Engineer: The target is a DUF3224 domain-containing protein, possibly just one domain of it: MSENPRLPAACLLLALAVAGGVSPGARAAEPPSSPPPAREAPMTQHAQGLFDVKLSPLDLHDKAGGDARRGRMALDKTFHGDLDATGSGEMLTAAGDAQGSAGYVAIERVTGTLHGRSGSFALQHSGTLTRGTPELSITVVPDSGTGALAGISGRMTITISDGKHHYDFRYTLPQP

The starting design is a 67-residue minibinder: MKKEFDEILKGFKEIKKFVEKIKKKKKDFTIIPNELGGIIFLFVYTKDLRLLLVYSEGNFAYILKKE

Structure prediction before any mutation:
């Protein structure tokens, strides 16, 4: 996006602040010529399984003056398989005017084991139906991992087959 | 979602029974099921009413009404 107007004073001050954070005279002696052996970036792992989900209605904070087309729900999940965990969180929904159009967001914390590693992490959802066409993004909240899952990053996809909820969680963990 | 109605609701017997009851009572209902994130978004339209039912595993979570 090149719409930043580059206002002479504001843009220059921001650029100078960024440039001013680096001092050319602060360079120390060169490190040893041989870089230490480093592990490569973690490879993407896949965790798969089934999950159950329960939705329970909650009150919107602005109920008295609220939009009747919005909703709020508690979200409780149980993950089975490679992710053996529970999820706890909330979901907000909004309906659109066109038939088959709606959207939701959610935040949930997942606690348990992932391929045998114990810990927790949060997921954030953004989903839309556009006149029946779905789009969904479920990603790990940055730096939300705890325990053996510290540093986890990833993305989850969900499918329904034969009435069962399947997840495919593609994730990375930092190398020790 | 381009699945047929019965394919989307496969495994959700409670919603299927609910939809069949509505269809028996009124021929003016338009019912559009959609799935997103493992959750059924059931859009129900009549001449005077728009409902969004959000359902997963045994319960309707809430009803959105537009008039």
């Amino acid at each position: 996006m090149s719409e930043n107007p580059r206002l002479p004073a504001a843009c220059l001050l921001l650029a100078l602040a960024v440039a001013g954070g680096v001092s050319p005279g602060a360079r120390a002696a060169e490190p040893p010529s041989s870089p230490p052996p480093a592990r490569e970036a973690p490879m993407t792992q896949h965790a798969q399984g089934l999950f159950d989900v329960k939705l329970s209605p909650l009150d919107l904070h602005d109920k008295a003056g609220g939009d009747a087309r919005r909703g709020r729900m508690a979200l409780d999940k149980t993950f089975h398989g490679d992710l053996d965990a529970t999820g706890s969180g909330e979901m907000l929904t909004a309906a659109g005017d066109a038939q088959g159009s709606a959207g939701y967001v959610a935040i949930e914390r997942v606690t348990g084991t992932l391929h045998g590693r114990s810990g927790s992490f949060a997921l954030q959802h953004s989903g839309t139906l556009t006149r029946g066409t779905p789009e969904l993004s479920i990603t790990v909240v940055p730096d939300s991992g705890t325990g053996a899952l510290a540093g986890i990053s990833g993305r989850m996809t969900i499918t329904i087959s034969d009435g069962k909820h399947h997840y495919d969680f593609r994730y990375t963990l930092p190398q020790p | 979602m381009k699945k047929e109605f019965d394919e989307i609701l496969k495994g959700f017997k409670e919603i299927k029974k609910f939809v069949e009851k509505i269809k028996k009572k009124k021929k003016d209902f338009t019912i559009i099921p959609n799935e997103l994130g493992g959750i059924i978004f059931l859009f129900v339209y009549t001449k005077d009413l728009r409902l969004l039912l959000v359902y997963s595993e045994g319960n309707f979570a809430y009803i959105l009404k537009k008039e």

Where do they meet?

Analyst: The binder's strands lie against target strands bearing Leu55, Met73, Met91, Tyr104 and Leu129, a largely hydrophobic surface. At its edges are the target's loop from Gly96 to Ser101 and the patches around Arg69 and His165. All structures and outcomes here come from prediction, and none is measured.

Engineer: The first trial combines G37E and K66N. What happens?

Analyst: Binder Gly37, in a loop, grazes target Phe51, Tyr104, Leu136 and Ile158, while binder Lys66, on strand 4, rests against the like-charged target Arg69. The pair is predicted to be harmful. No reliable pose emerges, perhaps because glutamate brings bulk and charge into hydrophobic surroundings.

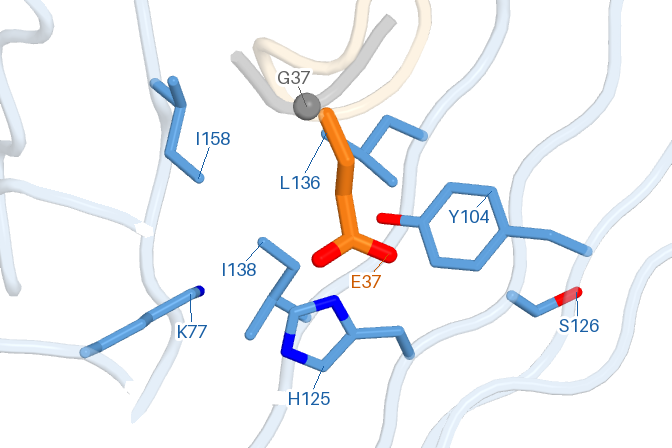
G37E overlaid on the earlier pose, with the old residue gray, the new one orange, and target residues including Tyr104, Leu136 and Ile158 blue. Throughout, dashed lines are the polar contacts of just the one model drawn; only those that persist from model to model count as bonds in the text.

Engineer: And K66N with N34W?

Analyst: Binder Asn34, on strand 1, touches target Leu129, and binder Lys66 adjoins target Arg69. This too is predicted to be harmful, leaving the binder's placement uncertain. Tryptophan may be too large, but both trials share K66N, which could also be responsible.

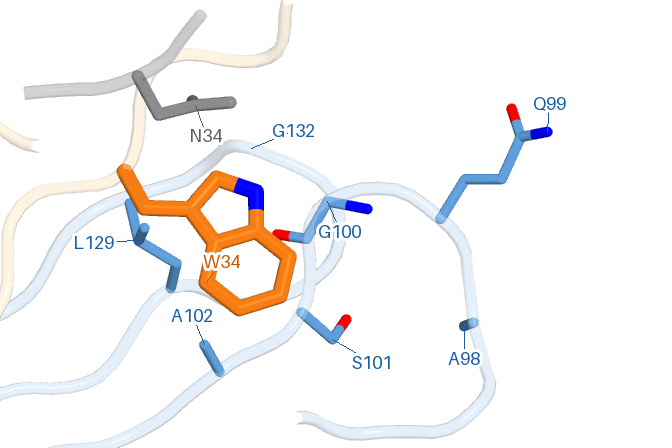
N34W overlaid on the earlier pose, near target Gln99, Leu129 and Gly132.

Engineer: What about L64Y alone?

Analyst: Binder Leu64, on strand 4, only brushes target Ala68 and Arg69. The mutation is predicted to be harmless but brings no gain, so it is not kept. Tyrosine makes the same glancing contact, which probably explains the tie.

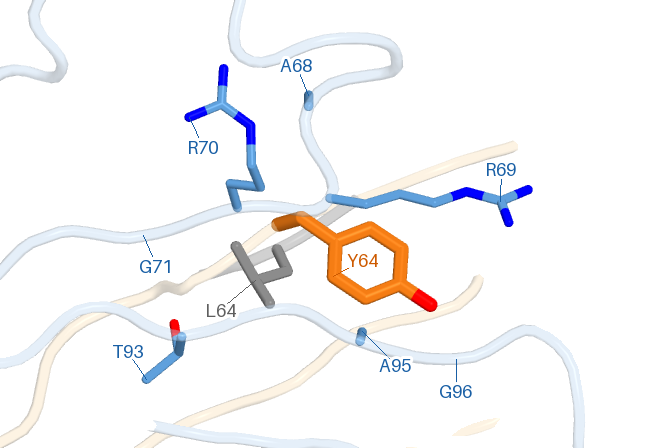
L64Y beside target Ala68, Arg69 and Ala95.

Engineer: How do S56E and E57I fare?

Analyst: Binder Ser56, on strand 3, hydrogen-bonds to the backbone of target Val53 and touches target Leu55. Binder Glu57, in the adjoining loop, sits near the like-charged target Asp52. Together the mutations are predicted to be harmful, with no dependable pose. Losing serine's hydrogen bond may outweigh any relief from repulsion.

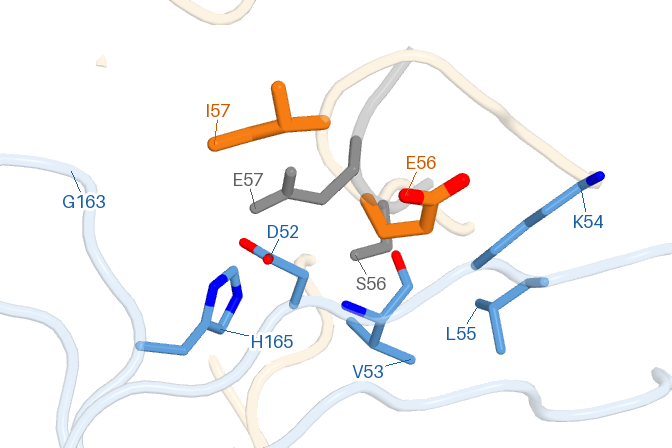
S56E and E57I near target Asp52, Val53, Lys54 and Leu55.

Engineer: What does Y45F do?

Analyst: Binder Tyr45, on strand 2, leans on target Gln99 and hydrogen-bonds to the backbone of target Gly100. Removing its hydroxyl is predicted to be harmful. The complex becomes uncertain even though the ring remains, suggesting that the hydrogen bond helps anchor the binder.

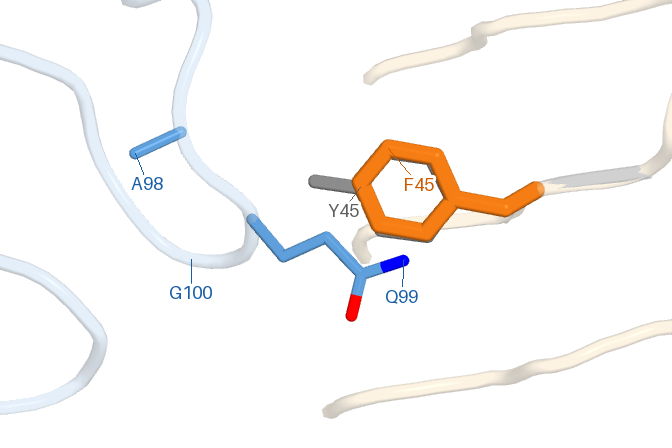
Y45F overlaid on the earlier pose, beside target Ala98, Gln99 and Gly100.

Engineer: And G38R?

Analyst: Binder Gly38, in a loop, hydrogen-bonds through its backbone to target His165. Arginine here is predicted to be harmful, and no clear binding arrangement remains. The loop may need glycine's small size or the backbone angles it allows.

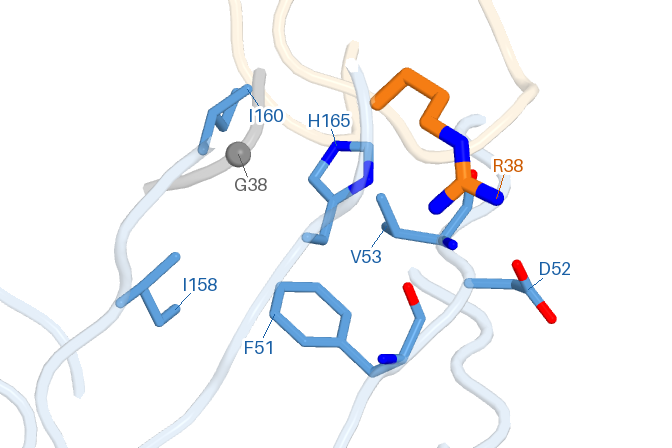
G38R overlaid on the earlier pose, near target Phe51, Ile160 and His165.

Engineer: What comes of F43H with A61S?

Analyst: Binder Phe43, on strand 2, covers target Gly100, Ser101, Ala102 and Leu129, and binder Ala61, on strand 4, meets target Met73. The combination is predicted to be harmful. The binder cannot be placed reliably, possibly because both mutations add polarity at packing sites, though their effects cannot be separated.

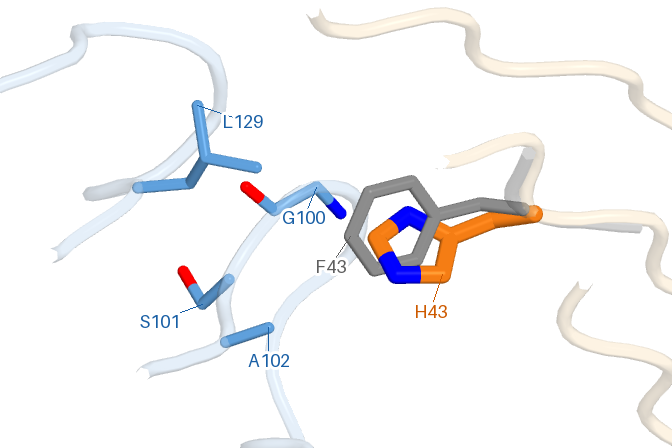
F43H overlaid on the earlier pose, against target Gly100, Ser101, Ala102 and Leu129.

Engineer: How about G37Y and R50N?

Analyst: Binder Gly37 lies lightly against hydrophobic target residues including Tyr104 and Leu136. Binder Arg50, on strand 3, hydrogen-bonds to the backbone of target Asp97. Replacing both is predicted to be harmful, again without a trustworthy pose. Both Gly37 replacements may simply lack room, but neither comes alone, and asparagine may be too short to keep arginine's bond.

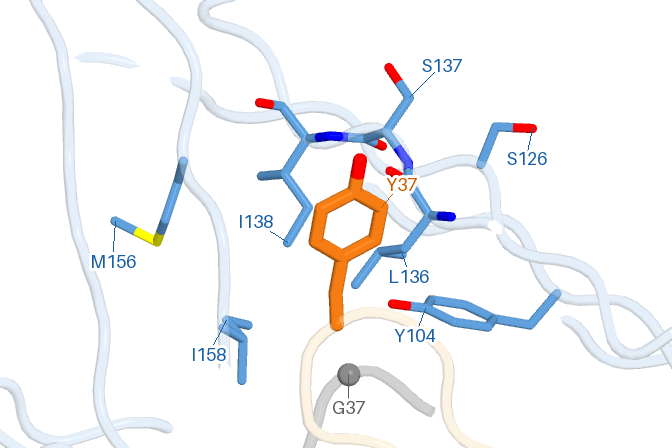
G37Y overlaid on the earlier pose, among target Tyr104, Leu136 and Ile158.

Engineer: What follows from F12A and F43W?

Analyst: Binder Phe12, in a loop, touches target His165, while binder Phe43 spans target Gly100 to Ala102 and Leu129. The pair is predicted to be harmless, about level with the start, which remains the running best. The pose shifts: binder Ala12 has no stable contact, and binder Trp43 trades target Leu129 for Ala95. Binder Leu52 loses that alanine, while binder Asn59 gains a hydrogen bond to the backbone of target Val53. Position 43 may tolerate a large hydrophobic ring more readily than histidine.

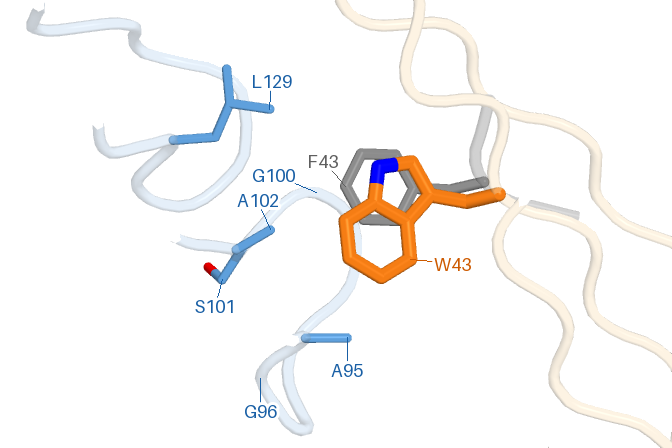
F43W with target Ala95, Gly100, Ala102 and Leu129.

Engineer: And E35Y with L36K?

Analyst: On binder strand 1, Glu35 touches target Ile160, and Leu36 nestles among target Tyr104, Gly127, Thr128, Leu129 and Pro134. These mutations are predicted to be harmful. No convincing pose remains. Burying lysine's charge is a plausible cause, although the tyrosine may contribute.

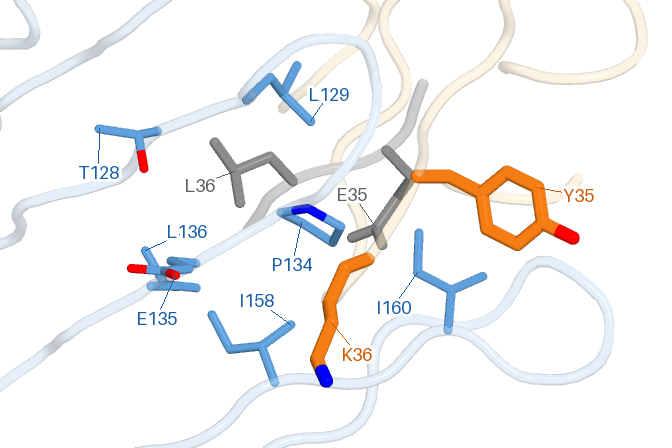
L36K and E35Y overlaid on the earlier pose, near target Leu129, Pro134 and Ile160.

Engineer: What does F41W do?

Analyst: Binder Phe41, on strand 2, sits against target Met91, Ala102, Tyr104 and Leu129. The mutation is predicted to be helpful and enters the running best. Tryptophan keeps those partners and reaches target Thr93, so its larger ring probably fills the space more completely. Elsewhere, binder Phe12 picks up target Gly163.

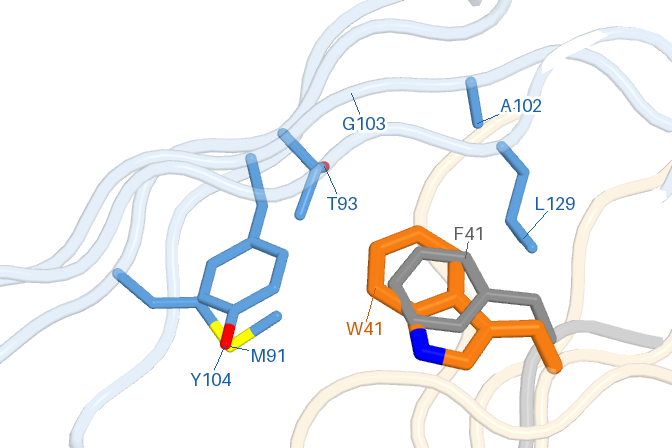
F41W among target Met91, Thr93, Ala102, Tyr104 and Leu129.

Engineer: On that design, how do A61N and L64Y fare?

Analyst: Binder Ala61 now touches target Pro57 and Met73, and binder Leu64 still skims target Ala68 and Arg69. The pair is predicted to be very helpful, and both are carried forward. Binder Asn61 keeps the same partners, while binder Tyr64 settles onto target Ala68, Arg69 and Ala95. Binder Asn34 and Glu35 gain packing with target Gly132 and His165, respectively. In exchange, binder Lys10 loses a backbone hydrogen bond with target Gly163, and binder Leu36 and Ser56 lose packing with target Pro134 and Val53, respectively.

Fuller packing along strand 4 may explain the gain. Yet L64Y alone makes no difference in the starting design, so the benefit could come from Asn61, or from tyrosine cooperating with the binder's Asn61 or Trp41.

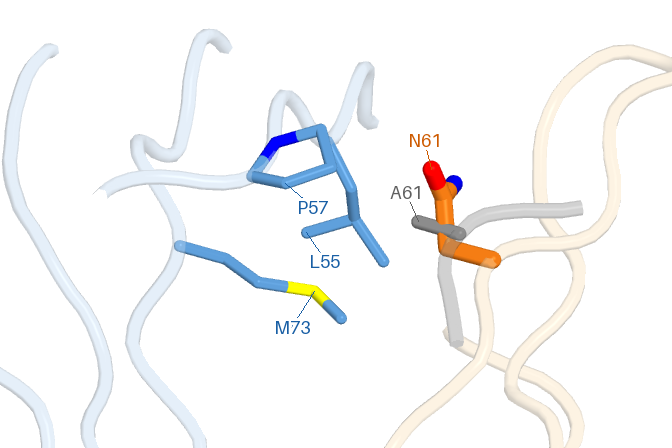
A61N beside target Leu55, Pro57 and Met73.

Engineer: What about N34R and L42I?

Analyst: Binder Asn34 touches target Leu129 and Gly132, hydrogen-bonding to that glycine's backbone. Binder Leu42, on strand 2, has no lasting target contact. This combination is predicted to be helpful and becomes the running best. Arginine keeps the same interactions and isoleucine stays out of the interface, so the contacts do not explain the gain.

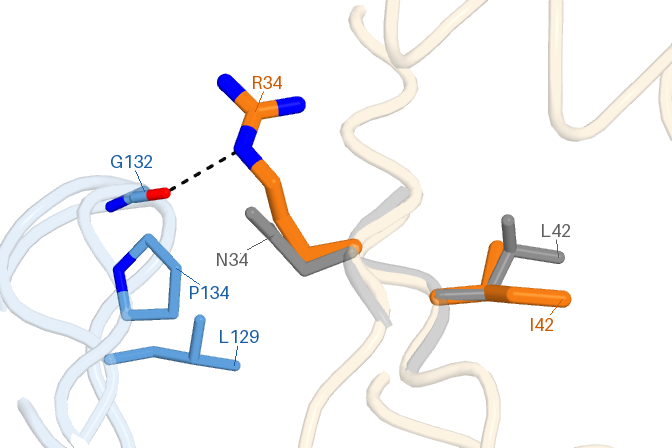
N34R and L42I with target Leu129, Gly132 and Pro134.

Engineer: And I8V with I40D?

Analyst: Binder Ile8, in helix 1, grazes target Ile160, and binder Ile40, on strand 2, brushes target Ile160 and His165. The change is predicted to be very harmful and is dropped. Neither new residue holds a target contact. Binder Phe12 loses target Gly163, although binder Arg50 gains packing with target Asp97. Such small shifts hardly explain the loss. Aspartate, charged and poorly suited to strands, may disturb the binder's own fold, but its effect is not isolated.

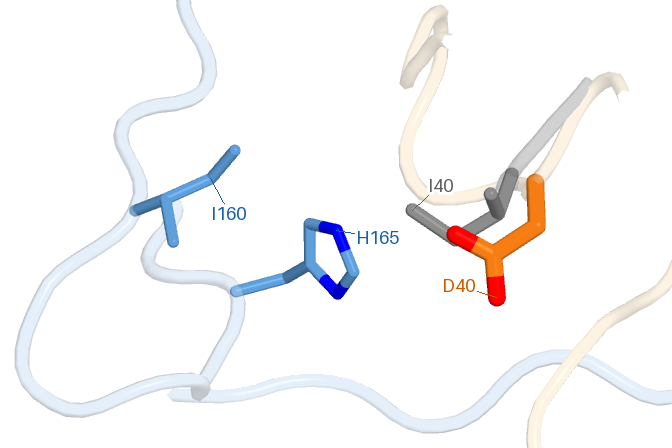
I40D near target Ile160 and His165.

Engineer: What happens with W41F and Y64F?

Analyst: Binder Trp41 contacts target Met91, Thr93, Ala102, Tyr104 and Leu129, and binder Tyr64 now rests on target Ala68 and Arg69. Shrinking both is predicted to be very harmful, so the running best stands. Binder Phe41 retains only target Tyr104 and Leu129, and binder Phe64 only target Arg69. Among other shifts, binder Ile63 loses target Thr93, and binder Glu7 approaches the like-charged target Asp162. Reduced packing is the likely cause, consistent with the earlier F41W result, though the share due to Y64F is unknown.

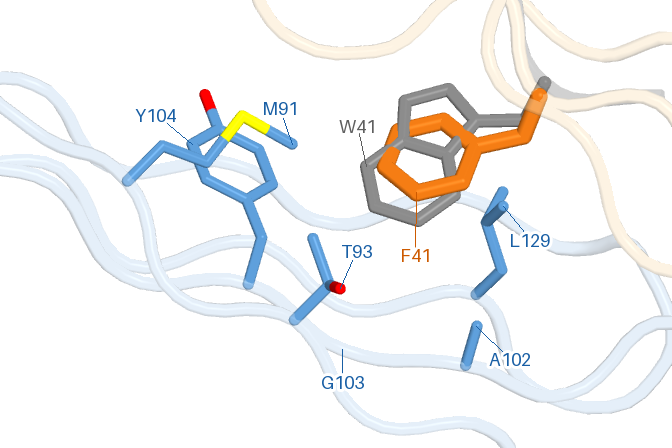
W41F among target Met91, Thr93, Ala102, Tyr104 and Leu129.

Engineer: Which design is best overall?

Analyst: The one carrying N34R, F41W, L42I, A61N and L64Y, which is predicted to be far better than the start: MKKEFDEILKGFKEIKKFVEKIKKKKKDFTIIPRELGGIIWIFVYTKDLRLLLVYSEGNFNYIYKKE

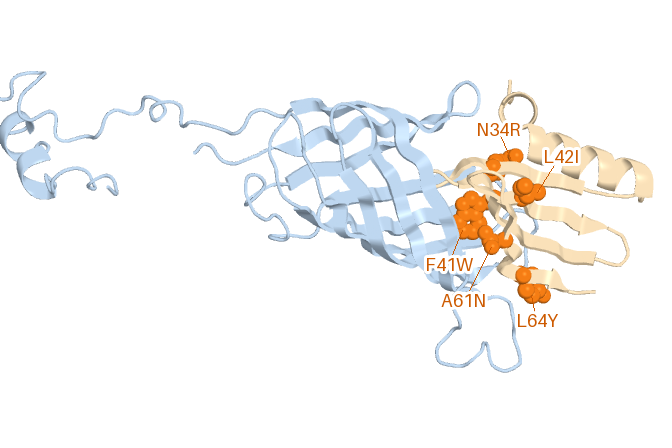
The whole final complex, with the target pale blue, the binder pale orange and side chains that differ from the start as orange spheres.

Engineer: What does this target want from a binder?

Analyst: The predictions favor a well-filled hydrophobic center. The clearest preference is tryptophan at binder position 41, against target Met91, Thr93, Ala102, Tyr104 and Leu129. Around it sit binder Leu36, Ile39 and a large hydrophobic ring at 43.

At the edges, they favor side chains that hydrogen-bond to the target's backbone, most clearly binder Tyr45 to target Gly100. Binder Arg34, Arg50 and Ser56 make similar bonds, though none is changed alone. Binder Asn61 and Tyr64 are favored as a pair, facing target Met73 and Arg69 respectively, and binder Arg34 is favored together with Ile42.

The predictions argue for keeping the binder's loop glycine at 38 and probably 37, and against removing the hydroxyl at 45 or shrinking the rings at 41 and 64 together. They also discourage new charges at binder positions 36, 40 and 56, although that evidence comes from paired mutations.